Biochemist: The target is a bacterial PTS EIIB type-3 domain-containing protein: MKKIFLFCDAGMSTSLLVSKMLEVVNKHNLDIHIEANPCIKAQALIQDQKPDCVLLGPQVRFMLGKMEDICKPLNIPVDAIDSVAYGAMDGEKVLKSAIRMIKKSQAK

The starting antibody Fv is: VH: EVQLVESGGGLVQPGGSLKLSCAASGFTSDKYVTNWVRQAPGKGLEWVARIFNFDVVDDTYYADSVKDRFTISRDDSKNTAYLQMNNLKTEDTAVYYCARDNFDLKLGFVYWGQGTLVTVSS VL: QTVVTQEPSLTVSPGGTVTLTCGSSTGAVTTEHGANWVQQKPGQAPRGLIGSTSNRFSGTPARFSGSLLGGKAALTLSGVQPEDEAEYYCLLGYRGIQVFGGGTKLTVL

Computed backbone of the complex, before any changes:
């Protein structure tokens, strides 16, 4: 099971995006877990549960450097969500990006 | 006139290997899900493996009974999926079918080939 | 391991109505299981009928319908024809795994 964690400040928009991503997961019978949490919980959750991929909402993109400091020692890929895909609630595009990040990190 | 043709079946000794092919034609989508399903003589259907083209990354799933022995793959230039079967056992004796759909979770088994027989016997 | 359970056999008269069921050992069957129904006649390759619980494939006669019923997937045949005598398999998928039921032999008498 692959785990994708999203972090943001605003729960409702990110919860809708996660719901759109889960529609794609279910449509294709994928073995993927997706959840969103507030950024303040990120260090503890990442260190405890060790997700396969971390995504940041565009509104907290400025925290990418701090998230890289948490994720890099754990070999966890992290990036900000594309703001166009986020605004469109394009769950398929965001999910594909996360899967590419996971595959690239595993190809080492 | 969608068509799936399996090939590569035959007689093999326990511990041997075979590679099955599933050649596809007549499909109108550039996305697809390919499954291998087997049927032992006088028995029901058993799902074996699935390959899924999600973007540019293949995603593969296996039944527990064949995990680590079988490998599903594909070659888009030949419109063909493969099943590499290693360390074959007598319980792997079956007709092997491929089944395919146009990239829809709910339609994994729309089109079926006629099957290829694999016999694993001393 | 997930076990998918179907009635071993059912009998129906021509023109009658019959419902085949498909249950999971892990709990209630939902739309997330994406139930497929497959028909196989003796000496023939399987033929897909229904996917995603209720979606009839092209060429599937309208007398076949899929649904959820009492926590199981269900295939209902209304106005059964003699040519519907076959074995019917359901398939449930969840979290990358797909499991066939044992099949239901439908006899039309």

Structural biologist: All the structures and outcomes here are computed, and none reflects a measured affinity.

Biochemist: Numbering sequentially along each chain, with H: for heavy, L: for light and no prefix for the target, what do H:leucine 105 to tryptophan and L:arginine 95 to serine do together?

Structural biologist: The variant comes out behind the start in the prediction. Originally H:Leu105 in CDR-H3 grazes Lys27, and the backbone of L:Arg95 in CDR-L3 hydrogen-bonds to Asn29. The variant cannot be placed reliably, so the cause is unclear.

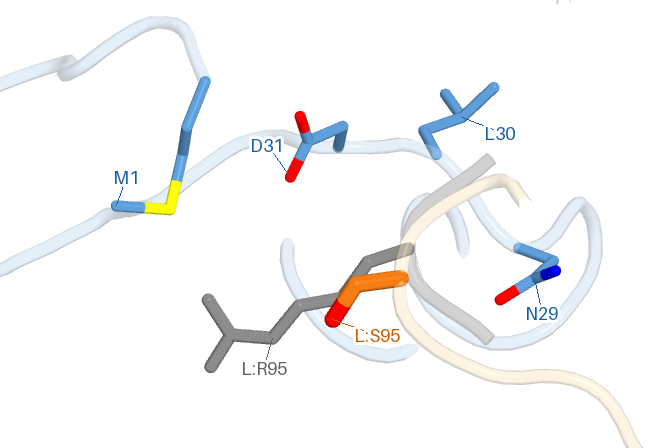
L:arginine 95 to serine near Asn29 and Asp31, with the old side chain gray, the new one orange and target residues blue. Only one of the repeated predictions is pictured each time, with dashes for its possible hydrogen bonds; the text counts only contacts that most of the models share.

Biochemist: What about L:glycine 96 to glutamate?

Structural biologist: It is predicted to bind worse than the start. The glycine hydrogen-bonds to Asn29, backbone to backbone. Such a close approach may leave little room for a side chain, though there is no dependable pose to confirm that.

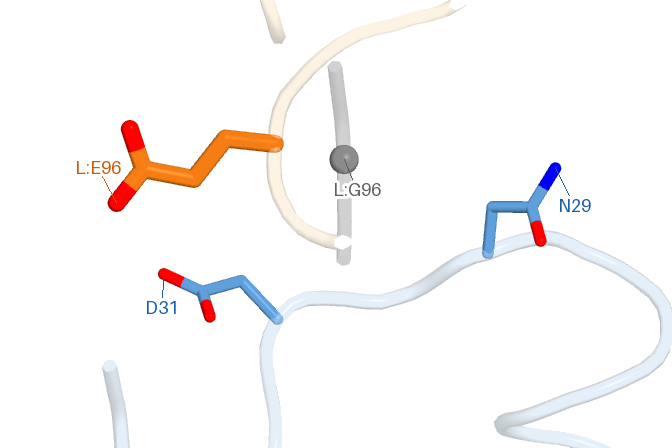
L:glycine 96 to glutamate, beside Asn29 and Asp31.

Biochemist: And H:leucine 105 to glycine with L:arginine 95 to asparagine?

Structural biologist: This pair also falls behind in the prediction, so the start remains the working design. With the binding geometry uncertain, I cannot tell what becomes of the Lys27 and Asn29 contacts, or which substitution is responsible.

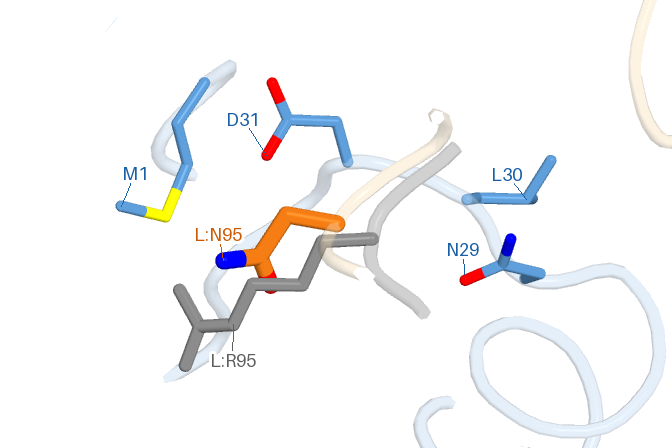
L:arginine 95 to asparagine, with Met1, Asn29, Leu30 and Asp31.

Biochemist: How does H:phenylalanine 103 to tyrosine fare?

Structural biologist: It is predicted to bind better and becomes the working design. This CDR-H3 ring still rests against His28, but the residue now hydrogen-bonds to Glu92 and, through its backbone, to Lys27. H:Val56 also meets Lys96. The hydroxyl plausibly helps by adding a polar contact while preserving the aromatic packing.

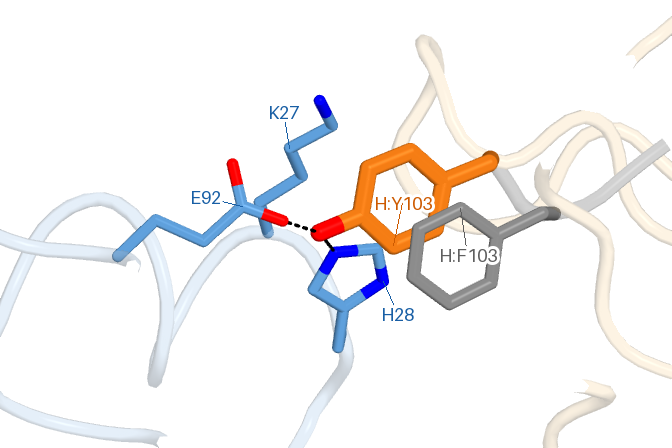
H:phenylalanine 103 to tyrosine, among Lys27, His28 and Glu92.

Biochemist: What follows from H:valine 57 to tyrosine plus H:lysine 106 to glycine?

Structural biologist: The variant comes out ahead in the prediction, and both substitutions are kept. In CDR-H2, valine only brushes Leu30 and Ile99, whereas tyrosine packs against both and against Lys96. In CDR-H3, glycine gives up the lysine's hydrogen bond to the Asn26 backbone and its packing on Asn26, Lys27 and Asn29.

Meanwhile H:Asp55 gains a salt bridge to Lys96, H:Val56 reaches Ile99 and Lys103, and H:Tyr61 leaves Leu30. The larger ring may cover the hydrophobic patch better, but neither substitution can be credited alone.

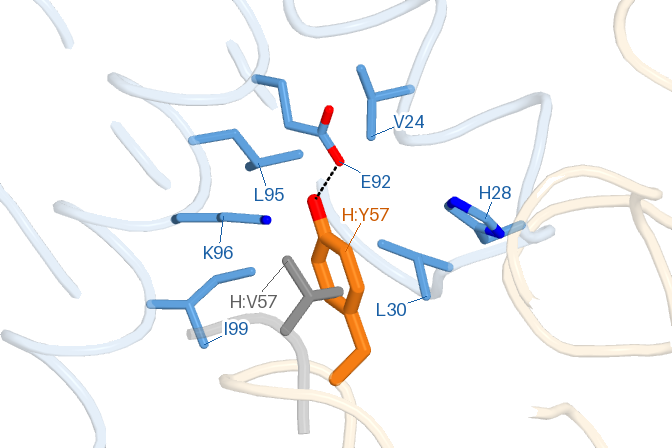
H:valine 57 to tyrosine, with target residues including Leu30, Lys96 and Ile99.

Biochemist: What does H:phenylalanine 54 to glutamate do?

Structural biologist: By the model, it makes binding more likely, so it joins the working design. At the start this CDR-H2 phenylalanine lies against Val24, His28, Leu95, Lys96 and Ile99, but by now it retains only His28. Glutamate trades that for a salt bridge with Lys96, while H:Asp55 switches from Lys96 to a backbone hydrogen bond with Lys103. An acid probably suits this helix face because it is rich in basic residues.

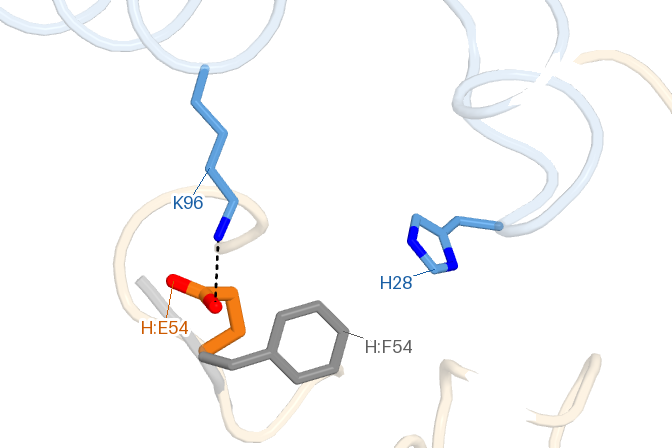
H:phenylalanine 54 to glutamate, near His28 and Lys96.

Biochemist: Suppose we combine H:tyrosine 103 to phenylalanine with H:leucine 107 to asparagine?

Structural biologist: The prediction is about level, and neither is adopted. Phenylalanine keeps the packing on His28 but lacks the backbone hydrogen bond that tyrosine now makes to it. Asparagine merely skims Lys27, His28 and Asn29, where leucine presses on His28. H:Tyr57 also loses a hydrogen bond it has acquired to Glu92. The earlier advantage of H:Tyr103 may depend on its surroundings, or the second substitution may mask it.

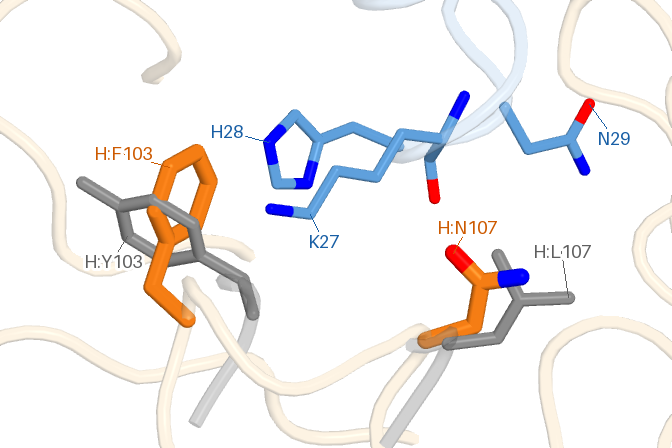
H:tyrosine 103 to phenylalanine and H:leucine 107 to asparagine, beside Lys27, His28 and Asn29.

Biochemist: And H:tyrosine 103 to methionine on its own?

Structural biologist: Predicted binding is essentially unchanged, and tyrosine stays. Methionine makes no consistent contact with the target, giving up both the packing and the hydrogen bond at His28. That suggests the ring is dispensable at this stage, perhaps because other binder residues also hold His28.

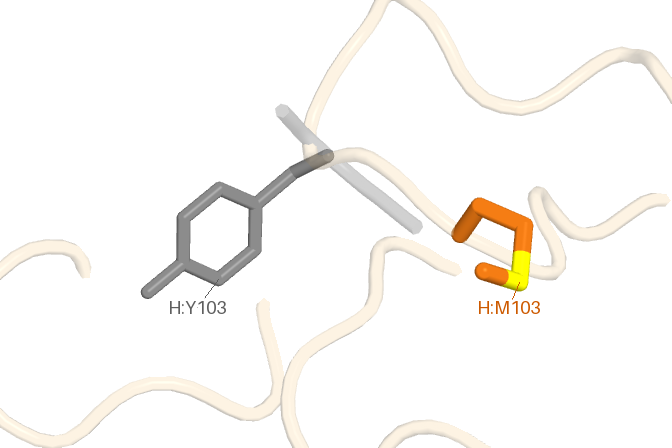
H:tyrosine 103 to methionine, with the old binder laid onto the new pose and no target residue close enough to draw.

Biochemist: In the light chain, what about L:glycine 93 to asparagine?

Structural biologist: That variant is predicted to bind far worse. Glycine scarcely reaches Asn29, and asparagine does pack against it. However, the backbone hydrogen bonds from L:Tyr94 to Asn29 and from H:Asp104 to Lys27 disappear, as does the H:Tyr103 packing on His28. The added bulk seems to push the neighbouring contacts out of register.

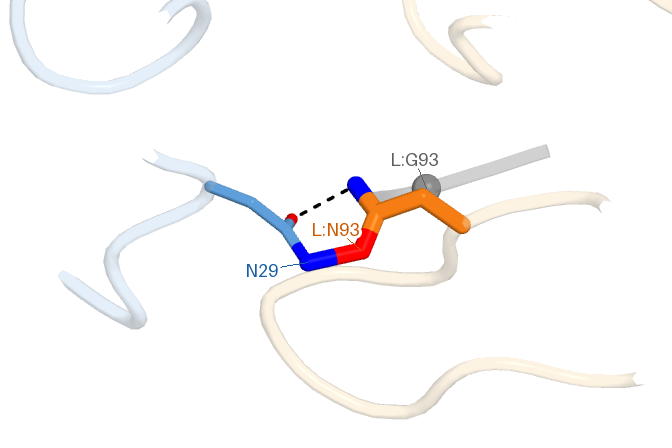
L:glycine 93 to asparagine, next to Asn29.

Biochemist: How does H:tyrosine 57 to glutamate compare?

Structural biologist: It lands far behind the working design in the prediction. Tyrosine here contacts His28, Leu30, Lys96 and Ile99 and hydrogen-bonds to Glu92. The variant has no trustworthy pose, but a carboxylate would plausibly be costly against hydrophobic side chains and close to another acid.

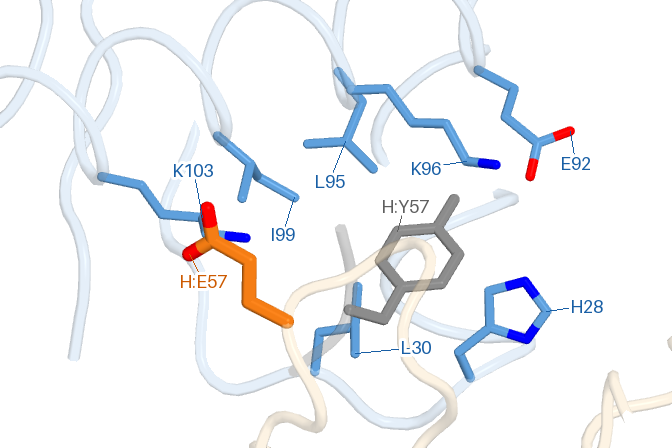
H:tyrosine 57 to glutamate, laid onto the earlier design's pose near Leu30, Glu92, Lys96 and Ile99.

Biochemist: What happens with L:glutamate 32 to serine?

Structural biologist: The model finds it about as likely to bind, so glutamate remains. Both residues sit against Asn26 from CDR-L1, and serine adds a hydrogen bond to it. Elsewhere H:Asp104 comes near the like-charged Glu92. Those effects might cancel, or the new bond may be worth little in competition with water.

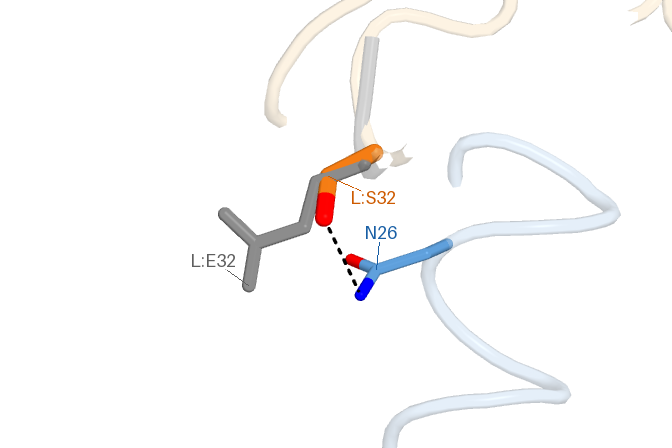
L:glutamate 32 to serine, beside Asn26.

Biochemist: And H:tyrosine 57 to isoleucine?

Structural biologist: It roughly ties in the prediction and is not carried forward. Isoleucine keeps only the Leu30 packing, and the backbone hydrogen bond to Lys103 passes from H:Asp55 to H:Val56. A hydrophobic side chain on Leu30 therefore appears sufficient, even without a ring or a bond to Glu92.

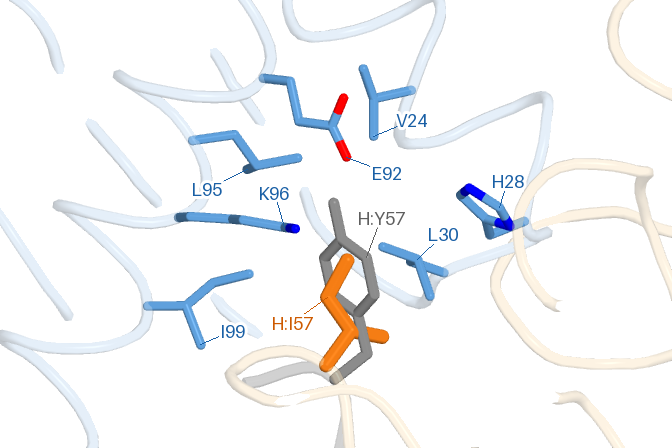
H:tyrosine 57 to isoleucine, with His28, Leu30, Glu92 and Ile99 among the residues shown.

Biochemist: What about L:glycine 93 to tyrosine?

Structural biologist: Binding is far less likely, by the model. The ring makes fuller contact with Asn29, but H:Arg50 loses its hydrogen bond to the His28 backbone, L:Arg95 loses its bond to Asn29, and L:Glu32 leaves Asn26. Since an amide and an aromatic ring both disrupt their surroundings here, the likely problem is space.

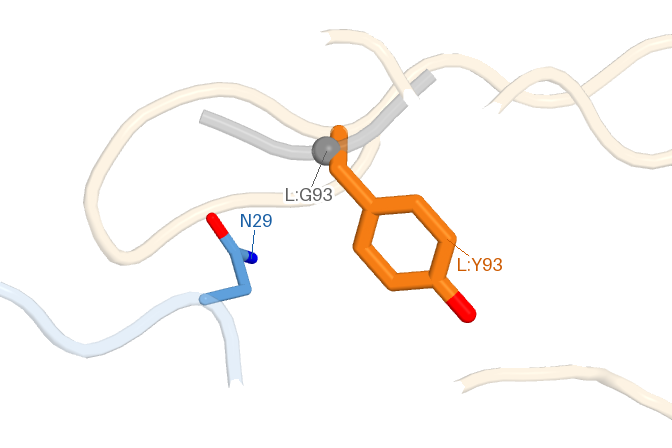
L:glycine 93 to tyrosine, next to Asn29.

Biochemist: How does H:tyrosine 57 to arginine turn out?

Structural biologist: Its predicted binding is much worse. No reliable pose emerges to show what replaces the tyrosine's packing. Arginine might be repelled by Lys96 and Arg100, but since glutamate also fares badly and isoleucine is tolerated, the simpler inference is that this patch disfavors either charge.

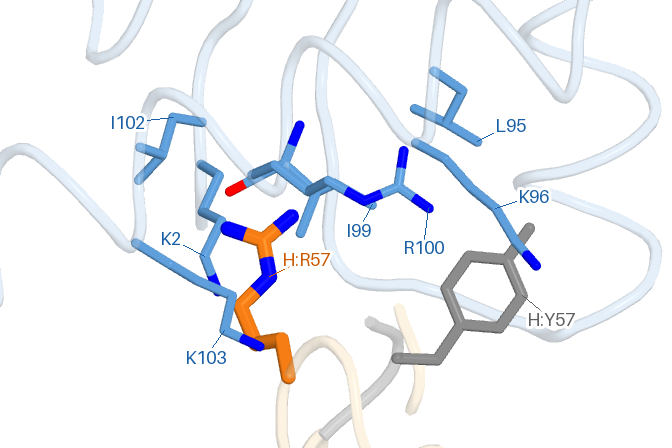
H:tyrosine 57 to arginine, laid onto the earlier design's pose near Lys96, Ile99, Arg100 and Lys103.

Biochemist: What of H:arginine 50 to glutamine together with L:glycine 96 to arginine?

Structural biologist: The prediction puts that pair far behind. In the working design H:Arg50 hydrogen-bonds to the backbones of His28 and Asn29, while L:Gly96 holds Asn29 through its own backbone. Glutamine may be too short, and arginine too bulky in place of glycine. The variant's placement is uncertain, and I cannot divide the effect between them.

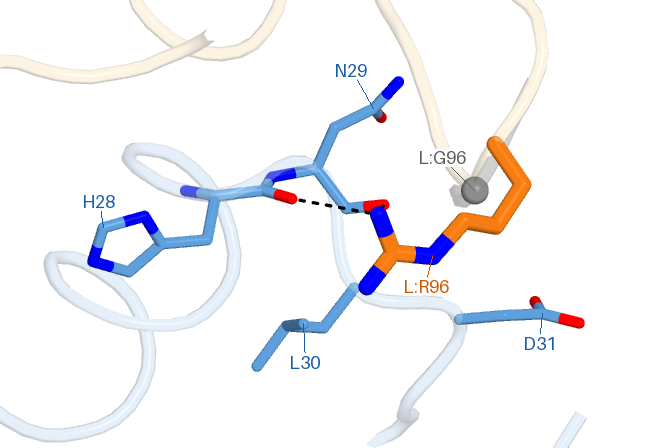
L:glycine 96 to arginine, alongside His28, Asn29, Leu30 and Asp31.

Biochemist: And H:aspartate 59 to lysine with H:tyrosine 103 to threonine?

Structural biologist: This variant is much less likely to bind, by the model. The aspartate forms a salt bridge with Lys2 and the tyrosine contacts His28, but the new contacts cannot be assigned with confidence. Because methionine is tolerated at H:103, I suspect the charge reversal facing Lys2, although threonine could contribute too.

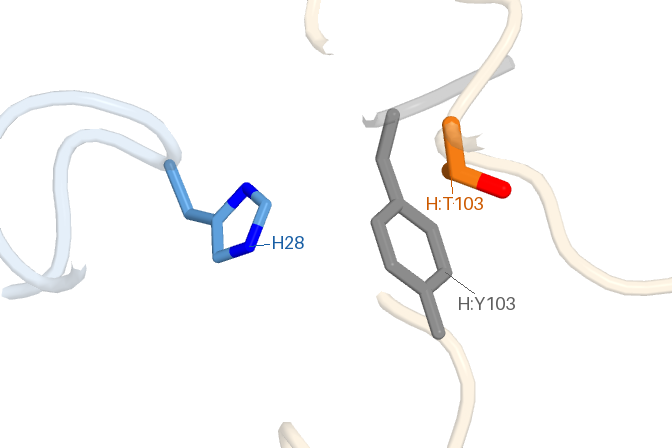
H:tyrosine 103 to threonine, laid onto the earlier design's pose beside His28.

Biochemist: What does H:phenylalanine 52 to valine do?

Structural biologist: It comes out about even in the prediction, leaving the working design unchanged. This CDR-H2 ring lies against His28 and Leu30, whereas valine has no lasting contact. H:Tyr61 loses its hydrogen bond to the Asp31 backbone, but H:Tyr57 reaches Val24 and the H:Val56 backbone bonds to Lys103, which may compensate.

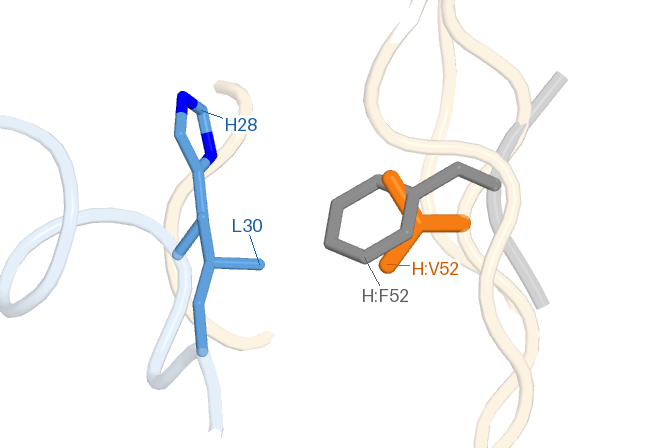
H:phenylalanine 52 to valine, near His28 and Leu30.

Biochemist: Which design is best overall?

Structural biologist: It is the one carrying H:phenylalanine 103 to tyrosine, H:valine 57 to tyrosine, H:lysine 106 to glycine and H:phenylalanine 54 to glutamate. It is predicted to bind far better than the start, with moderate confidence in the interface. Its sequence is: VH: EVQLVESGGGLVQPGGSLKLSCAASGFTSDKYVTNWVRQAPGKGLEWVARIFNEDVYDDTYYADSVKDRFTISRDDSKNTAYLQMNNLKTEDTAVYYCARDNYDLGLGFVYWGQGTLVTVSS VL: QTVVTQEPSLTVSPGGTVTLTCGSSTGAVTTEHGANWVQQKPGQAPRGLIGSTSNRFSGTPARFSGSLLGGKAALTLSGVQPEDEAEYYCLLGYRGIQVFGGGTKLTVL

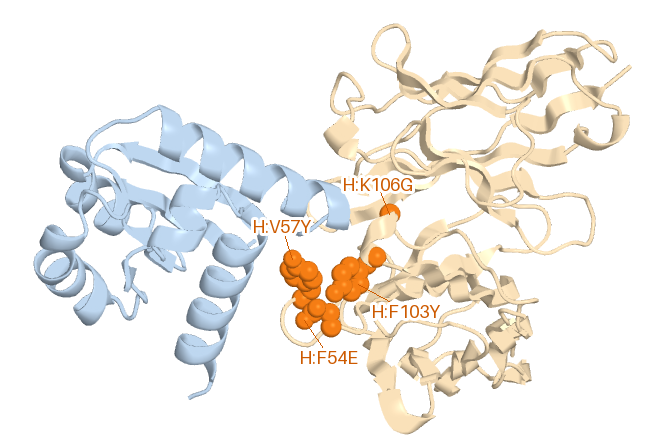
The whole final complex, with the target pale blue, the binder pale orange and side chains that differ from the start as orange spheres.

Biochemist: So what does this target want from a binder?

Structural biologist: The predictions favor a close fit around His28 and Asn29, supplied by H:Arg50 and the backbone from L:Tyr94 to L:Ile97, with glycine at L:93 and L:96. They also favor an uncharged, hydrophobic residue such as tyrosine or isoleucine at H:57, against Leu30. Around that patch, acids pair with target lysines: H:Glu54 with Lys96, H:Asp58 with Lys103 and H:Asp59 with Lys2, though only the first is isolated by a single substitution.

Tyrosine at H:103 helps early but is later replaceable, and H:52 and L:32 also allow some latitude. The predictions argue against added bulk at the two CDR-L3 glycines, either charge at H:57 and, less certainly, a positive charge facing Lys2.